Biochemist: Which surface of the target does this binder cover? The target is a META domain-containing protein from Bacteroidota, possibly just one domain of it, and the binder is a nanobody.

Target: MKTPFLIVVLVLFTLNGCNTANNADDIEGYYTGTFQRGEIISNVTLNLNGKNFSGESDIAKFPAICNGNFTILNDMVTFDNLCPWTAEFDWSLILSNEWHFTIDYNKLTLTNSIGDIYILTK

Starting nanobody: QVQLVESGGGLVQPGGSLRLSCAASGFTLSSANMYWVRQAPGKGPEWLSHMSGLGGITKYTDSVKGRFTISRDNAKNTLYLQMNSLKPDDTAVYYCVAYPFRHPGEKYWGQGTQVTVSS

Predicted complex (target, then binder):
């Protein structure tokens, strides 16, 4: 009858330890959700698998996702978009460059420095 | 007070080179995504090249790839476009464009600098 406190502490500690684990392991999956810039919202899909991403938008090139590679450092994800984009649209809409991410259970939120937001659920 | 000032344009012969500069103030280049865009007479804007805020991502449109090089000097807070092997089709007004994070939803354009490639 000793150690029920120790077992509860270890369980609580391991649960808390799991919550402090690297969120990068949880980022993979097939997501659906929205992209927003200002007042305009589009529906998007984003697949993150291994080091690769792919996706699409219901509004052409808003955003421009297509496919490429991604890397993670701390709370930042960097997208290297590998699709051949034409020069005749706003390239700031391409899923590229550095984004901050947060993960809450099955919800992935991406934000960038100019205020764009992806809200994604798997 | 974000401000972008382009310079370095001019008249050059085909096959020549120019280096454009974009001096930025009101933000640091490492905290913005930066782009070079040109507009030729009778055409819409053409997005040529970009550099991410951390500088790890650079891209070029096919028509300038291998001839143009984007770079920056963080100490001078200045973005550059080195343009080599210039062609008459490169004749345009060249703009730098900034998306700094302190101004969400806003993009800032310089005044533009004219590049004319003519024999």
């Amino acid at each position: 009858m000793k150690t029920p406190f120790l077992i509860v502490v270890l369980v609580l500690f391991t649960l808390n330890g799991c919550n402090t684990a690297n969120n990068a392991d949880d980022i993979e999956g097939y997501y659906t959700g929205t992209f927003q810039r200002g007042e305009i919202i589009s529906n998007v899909t984003l697949n993150l698998n291994g080091k690769n991403f792919s996706g699409e938008s219901d509004i052409a090139k808003f955003p421009a996702i297509c496919n490429g590679n991604f890397t993670i450092l701390n709370d930042m994800v960097t997208f290297d978009n590998l699709c051949p984009w034409t020069a005749e649209f706003d390239w700031s809409l391409i899923l590229s460059n550095e984004w901050h991410f947060t993960i809450d259970y099955n919800k992935l939120t991406l934000t960038n420095s100019i205020g764009d937001i992806y809200i994604l659920t798997k | 007070q974000v401000q972008l000032v382009e310079s370095g344009g001019g008249l050059v012969q085909p096959g020549g080179s120019l280096r454009l500069s974009c001096a930025a103030s009101g933000f640091t280049l490492s905290s913005a995504n930066m782009y070079w865009v040109r507009q030729a007479p009778g055409k819409g804007p053409e997005w040529l090249s970009h550099m991410s805020g951390l500088g790890g991502i650079t891209k070029y449109t096919d028509s300038v790839k291998g001839r143009f090089t984007i770079s920056r000097d963080n100490a001078k807070n200045t973005l550059y476009l080195q343009m080599n092997s210039l062609k008459p089709d490169d004749t345009a007004v060249y703009y730098c464009v900034a998306y700094p994070f302190r101004h969400p939803g806003e993009k800032y354009w310089g005044q533009g600098t004219q590049v004319t490639v003519s024999s």

Structural biologist: It covers a loop-rich patch from Thr78 to Glu98, plus the turn around Ser113 and Ile114. The patch mixes greasy side chains, such as Trp91, with acidic ones, such as Asp80 and Asp90. Numbering is sequential along each chain, with no antibody scheme. All structures and outcomes here are computed predictions, untested by experiment. The starting nanobody is the current lead.

Biochemist: Can I order Y35I+L54E without worrying about losing binding?

Structural biologist: No, predicted binding drops sharply. The binder's Tyr35, in CDR1, lies against the target's Trp91 and Ser92, and Leu54, in CDR2, against the target's Glu98. The variant cannot be placed reliably. Losing the ring or pairing two acids could each be responsible.

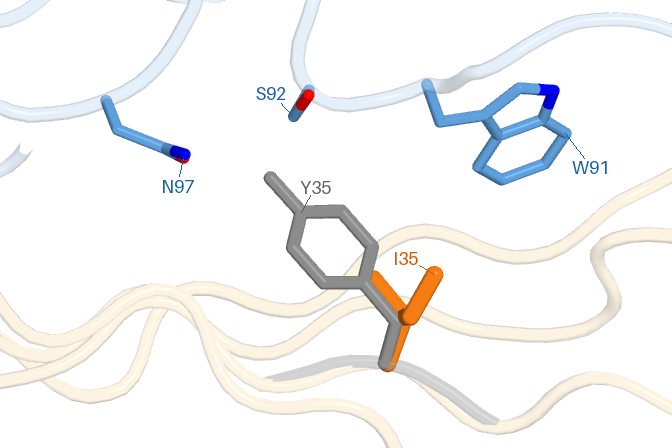
Y35I near target Trp91, Ser92 and Asn97, overlaid on the earlier pose, with the old side chain gray, the new one orange and target residues blue. In every panel, a dashed line is a polar contact in that particular model; some don't hold up in repeat predictions, and the text doesn't count them.

Biochemist: Would Y35W+S52T be preferred over the current lead?

Structural biologist: No, the lead is predicted to bind far better. The binder's Ser52, in CDR2, touches the target's Asn97 and hydrogen-bonds to Glu98. Both edits add bulk at the interface and may crowd it, but the variant's pose is uncertain and their effects are inseparable.

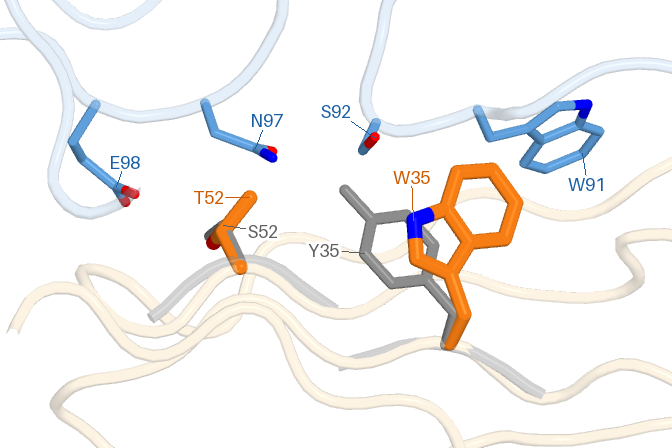
Y35W+S52T overlaid on the earlier pose, near target Trp91, Ser92, Asn97 and Glu98.

Biochemist: What does F101S do to binding?

Structural biologist: It weakens predicted binding. The binder's Phe101, in CDR3, rests on the target's Ser113. With serine, no dependable pose emerges, which suggests the broad ring helps seat CDR3 on that turn.

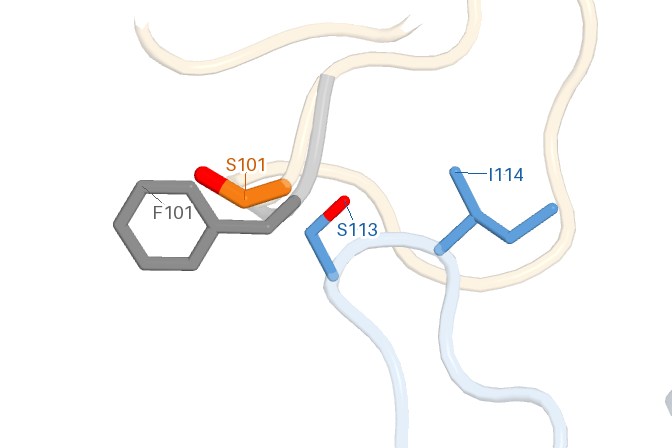
F101S beside target Ser113 and Ile114.

Biochemist: Is G55D affinity-enhancing, affinity-reducing or neutral?

Structural biologist: Strongly affinity-reducing, in the prediction. The binder's Gly55, in CDR2, only grazes the target's Glu98, and the variant has no settled placement. Aspartate may repel that glutamate, or the loop may need glycine's backbone freedom.

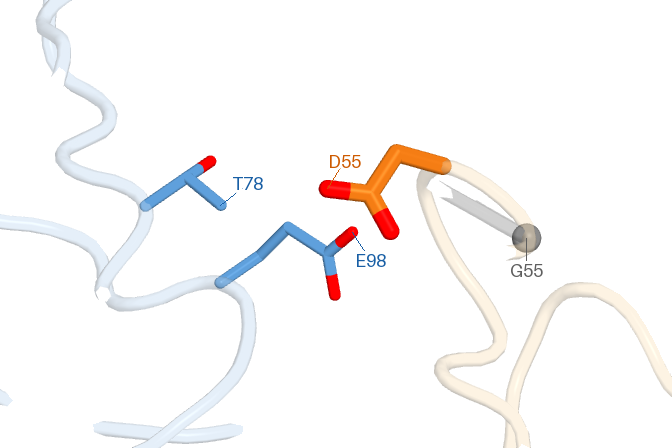
G55D overlaid on the earlier pose, near target Thr78 and Glu98.

Biochemist: How would you tag G56V: better, worse or tie?

Structural biologist: Worse, by a wide predicted margin. The binder's Gly56 also just brushes the target's Glu98, and the valine variant's pose is unreliable. So faint a contact explains little, but a branched side chain may distort the CDR2 turn.

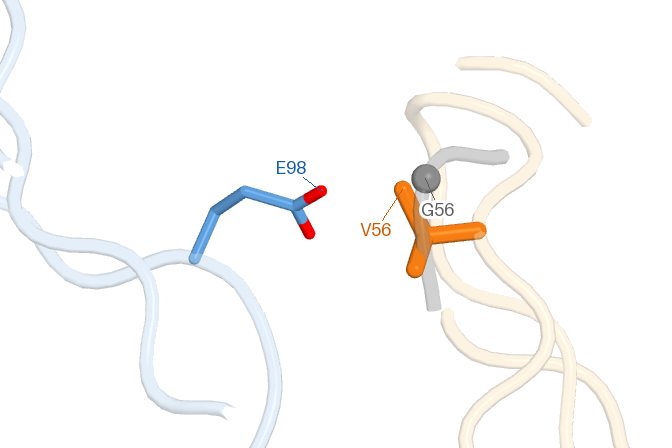
G56V overlaid on the earlier pose, near target Glu98.

Biochemist: Can I order S52K and expect to keep binding?

Structural biologist: No, expect a large loss. Lysine might seem a natural partner for the target's Glu98, but it replaces a compact hydroxyl already bonded there, and no credible complex emerges. The long chain probably does not fit beside Asn97.

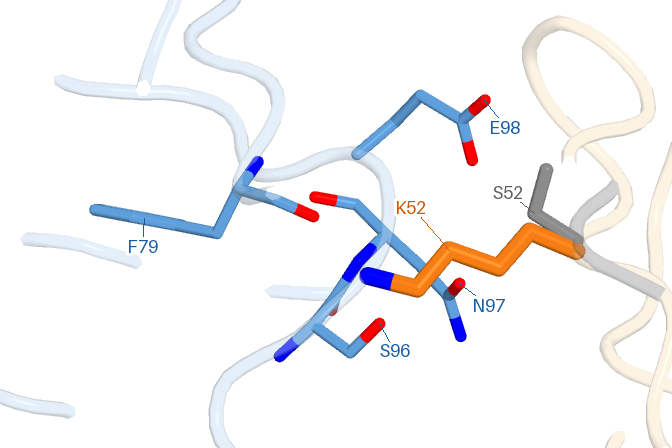
S52K overlaid on the earlier pose, near target Phe79, Ser96, Asn97 and Glu98.

Biochemist: Would S52Y be preferred for engaging the target?

Structural biologist: No, the current lead is far ahead in predicted binding. Tyrosine keeps a hydroxyl but carries it beyond a large ring, presumably too far out to mimic serine against the target's Asn97 and Glu98. Its own contacts are uncertain.

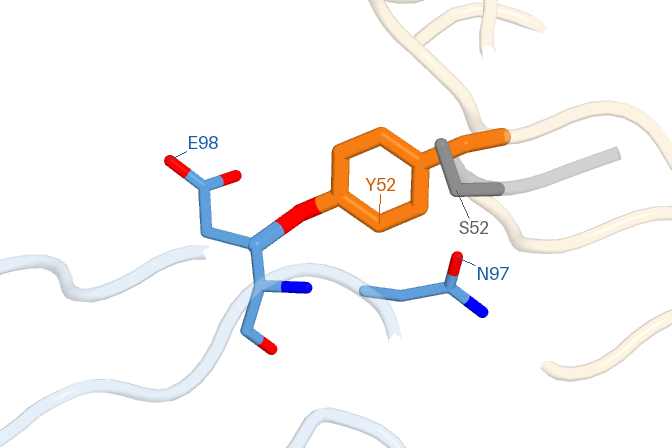
S52Y beside target Asn97 and Glu98.

Biochemist: What does K59N+P104F do?

Structural biologist: It greatly weakens modelled binding. The binder's Lys59, in CDR2, forms a salt bridge with the target's Asp80 and a hydrogen bond to the Asn81 backbone. Pro104, in CDR3, skims the target's Ile114 and Gly115. Asparagine lacks lysine's charge and reach, while phenylalanine could reshape CDR3. Either might explain why the variant lacks a clear pose.

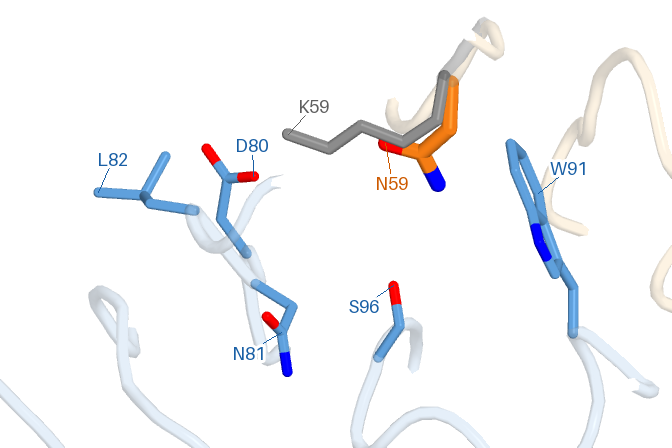
K59N overlaid on the earlier pose, near target Asp80, Asn81, Leu82, Trp91 and Ser96.

Biochemist: How would you classify Y35G+Y99Q?

Structural biologist: As heavily affinity-reducing, by prediction. The binder's Tyr99, in CDR3, hydrogen-bonds to the target's Asp90 and Ser92 and leans on Ser92 and Ile114. Removing its ring along with that of Tyr35 probably hollows out the interface around Ser92. The pose becomes unreliable, and neither edit can be singled out.

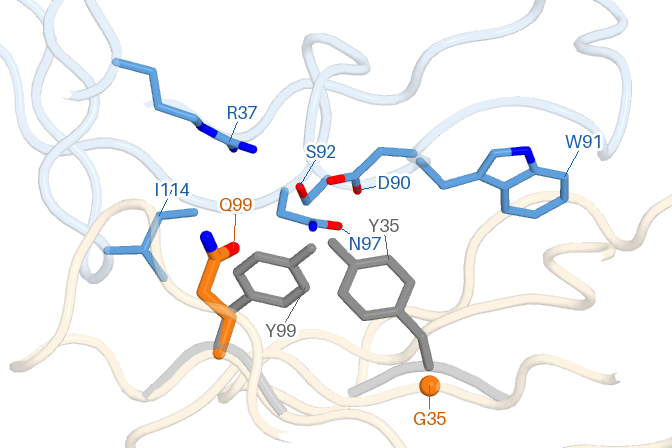
Y35G+Y99Q overlaid on the earlier pose, near target Asp90, Trp91, Ser92 and Ile114.

Biochemist: Better, worse or tie for N33Y+S52A?

Structural biologist: Much worse, as computed. The binder's Asn33, in CDR1, and Ser52 both touch the target's Asn97. Tyrosine may crowd it, and alanine cannot keep the hydrogen bond to Glu98. With no trustworthy pose, the cause stays open.

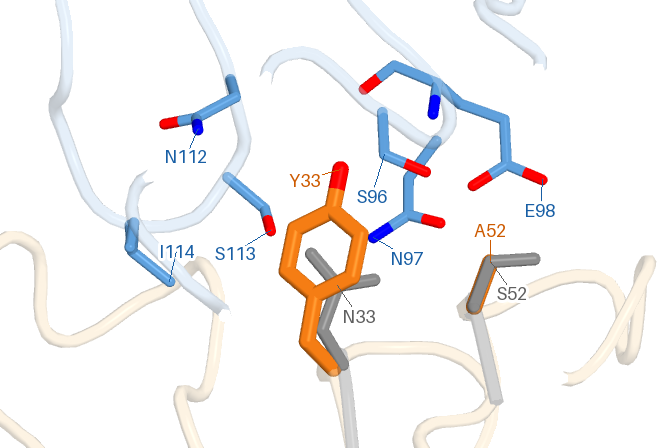
N33Y+S52A overlaid on the earlier pose, near target Asn97, Glu98 and Ser113.

Biochemist: Is S52F safe to order?

Structural biologist: No, binding is expected to fall steeply. Phenylalanine gives up serine's hydrogen bond to the target's Glu98 and, like lysine and tyrosine, leaves the placement uncertain. All three are much larger than serine, which suggests limited room.

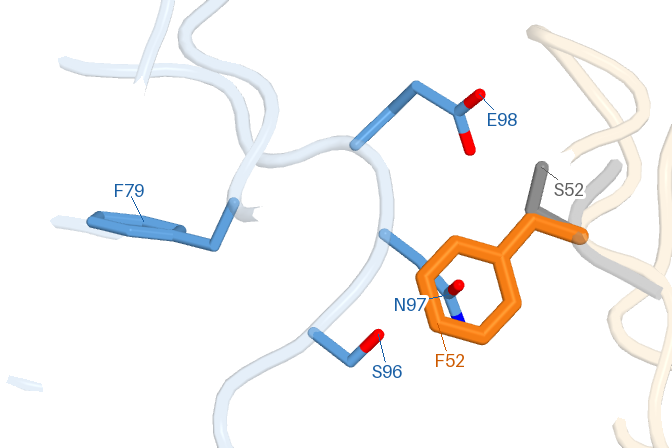
S52F overlaid on the earlier pose, near target Phe79, Ser96, Asn97 and Glu98.

Biochemist: Would Y99F be preferred over the current lead?

Structural biologist: Yes, it is predicted to bind better, and it becomes the current lead. The ring still lies against the target's Ser92 and Ile114, but the hydrogen bonds to Asp90 and Ser92 disappear, and the binder's framework Glu46 comes near the like-charged target Glu88. Those changes don't explain a gain. Perhaps the hydroxyl costs more to strip of water than its bonds repay.

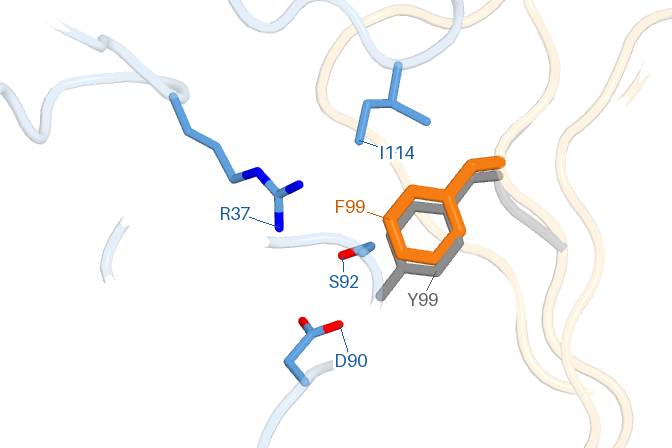
Y99F beside target Arg37, Asp90, Ser92 and Ile114.

Biochemist: What does N33D do on that background?

Structural biologist: It greatly strengthens predicted binding, so the current lead now carries N33D+Y99F. In the Y99F design, Asn33 hardly reaches the target's Asn97, whereas Asp33 hydrogen-bonds to it. A carboxylate is a good acceptor for an amide and adds no bulk. Elsewhere, the binder's Trp47 gains contact with the target's Ala87, its His50 meets Trp85, and Glu46 is no longer close to Glu88. The whole nanobody seems to seat better.

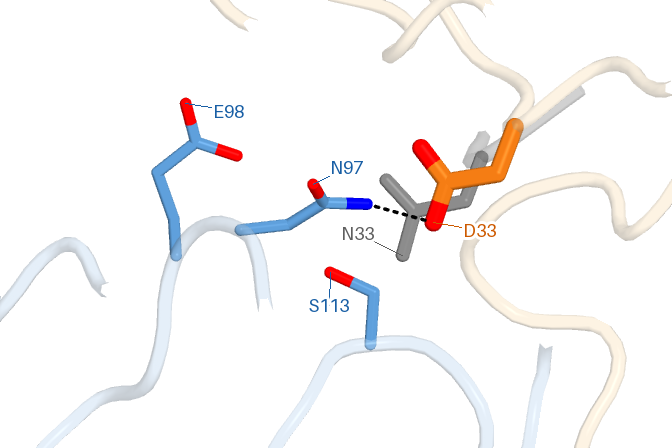
N33D beside target Asn97, Glu98 and Ser113.

Biochemist: Is S52D enhancing, reducing or neutral?

Structural biologist: Strongly reducing for predicted affinity. Serine in the current lead and aspartate in the variant both merely graze the target's Asn97. The losses appear elsewhere: the binder's His50 and Lys59 leave the target's Trp85, and Ile57 leaves Asp80. A somewhat larger, charged residue near Glu98 may push CDR2 out of position.

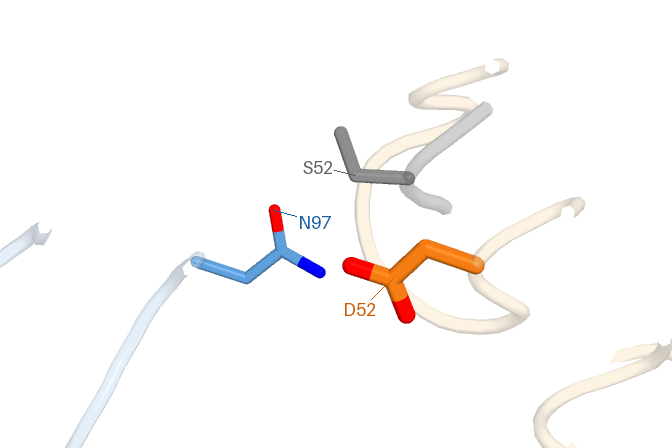
S52D beside target Asn97.

Biochemist: Which tag does S31E get?

Structural biologist: A predicted tie, so the current lead stays. Neither serine nor glutamate at this CDR1 position holds a lasting contact with the target. The binder's Ser52 settles closer against the target's Asn97, with no evident benefit.

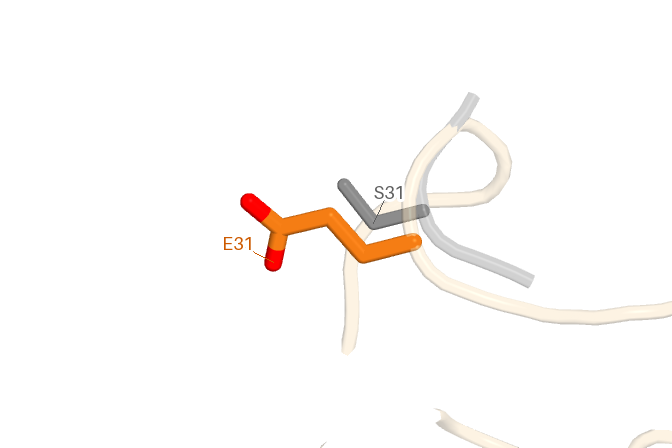
S31E, with no target residue close enough to be drawn.

Biochemist: Can I order I57L without losing binding?

Structural biologist: No, the prediction is that binding drops. The binder's Ile57, in CDR2, sits against the target's Asp80. Leucine loses that contact and only brushes Asn97. The two are isomers, so the position of the branch probably matters more than greasiness.

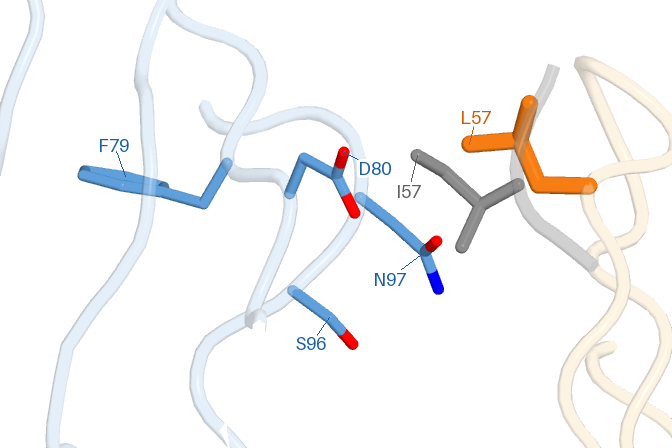
I57L beside target Phe79, Asp80, Ser96 and Asn97.

Biochemist: Would Y35T be preferred over the current lead?

Structural biologist: No, the lead is predicted to bind much better. Threonine is probably too short to cover the target's Trp91 and Ser92 as tyrosine does, and the pose becomes doubtful. This edit stands alone, so it shows that Tyr35 matters in its own right.

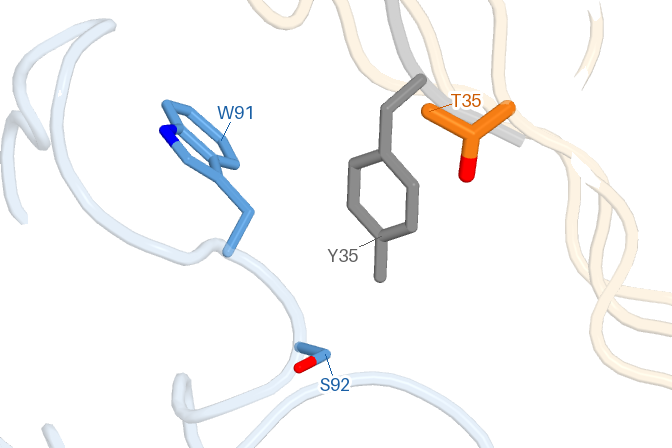
Y35T beside target Trp91 and Ser92.

Biochemist: What does S31E+L54G do to binding?

Structural biologist: It strengthens predicted binding, and both edits join the current lead. The binder's Glu31 again has no lasting target contact, and Gly54 gives up leucine's contact with the target's Glu98. Since S31E alone ties, L54G is the likelier cause, at least in this pairing. No new contact explains it, though glycine may relax the CDR2 turn or spare Glu98 a greasy neighbor.

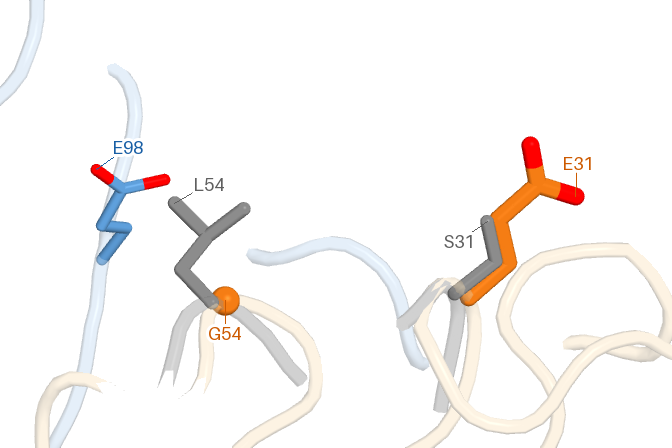
S31E+L54G, with target Glu98 drawn.

Biochemist: Which design is best overall?

Structural biologist: The one carrying S31E+N33D+L54G+Y99F. It is predicted to bind far better than the start, with a confidently modelled interface.

Final nanobody: QVQLVESGGGLVQPGGSLRLSCAASGFTLSEADMYWVRQAPGKGPEWLSHMSGGGGITKYTDSVKGRFTISRDNAKNTLYLQMNSLKPDDTAVYYCVAFPFRHPGEKYWGQGTQVTVSS

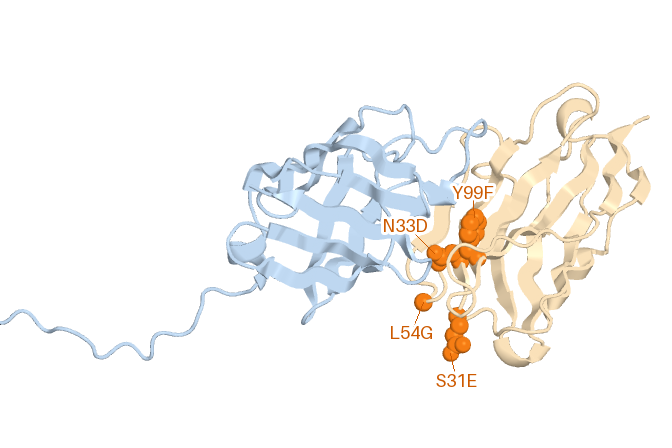
The final complex, with the target pale blue, the binder pale orange and side chains that differ from the start as orange spheres.

Biochemist: So what does this target want from a binder?

Structural biologist: The predictions favor aromatic cover across the patch: the binder's Tyr35 against the target's Trp91 and Ser92, Phe99 against Ser92 and Ile114, and Phe101 against Ser113 and Ile114. They also favor a compact hydrogen-bond acceptor, Asp33, facing the target's Asn97. In CDR2, they prefer a small, uncharged serine at 52, glycines at 54 through 56 and isoleucine at 57. Position 31 appears tolerant.

Other modelled contacts are worth keeping, though no design tests them individually. The binder's Lys59 and Lys107 form salt bridges with the target's Asp80 and Asp90. Its Trp47 and Thr61 grip the target's stretch from Trp85 to Trp91, and His50 bonds to Asn97 while touching both target tryptophans. The binder's Gly105 pairs backbone to backbone with the target's Ile114.

The predictions argue against shrinking the rings at 35 or 101, adding bulk or charge at 52, putting aspartate at 55 or valine at 56, and swapping Ile57 for leucine.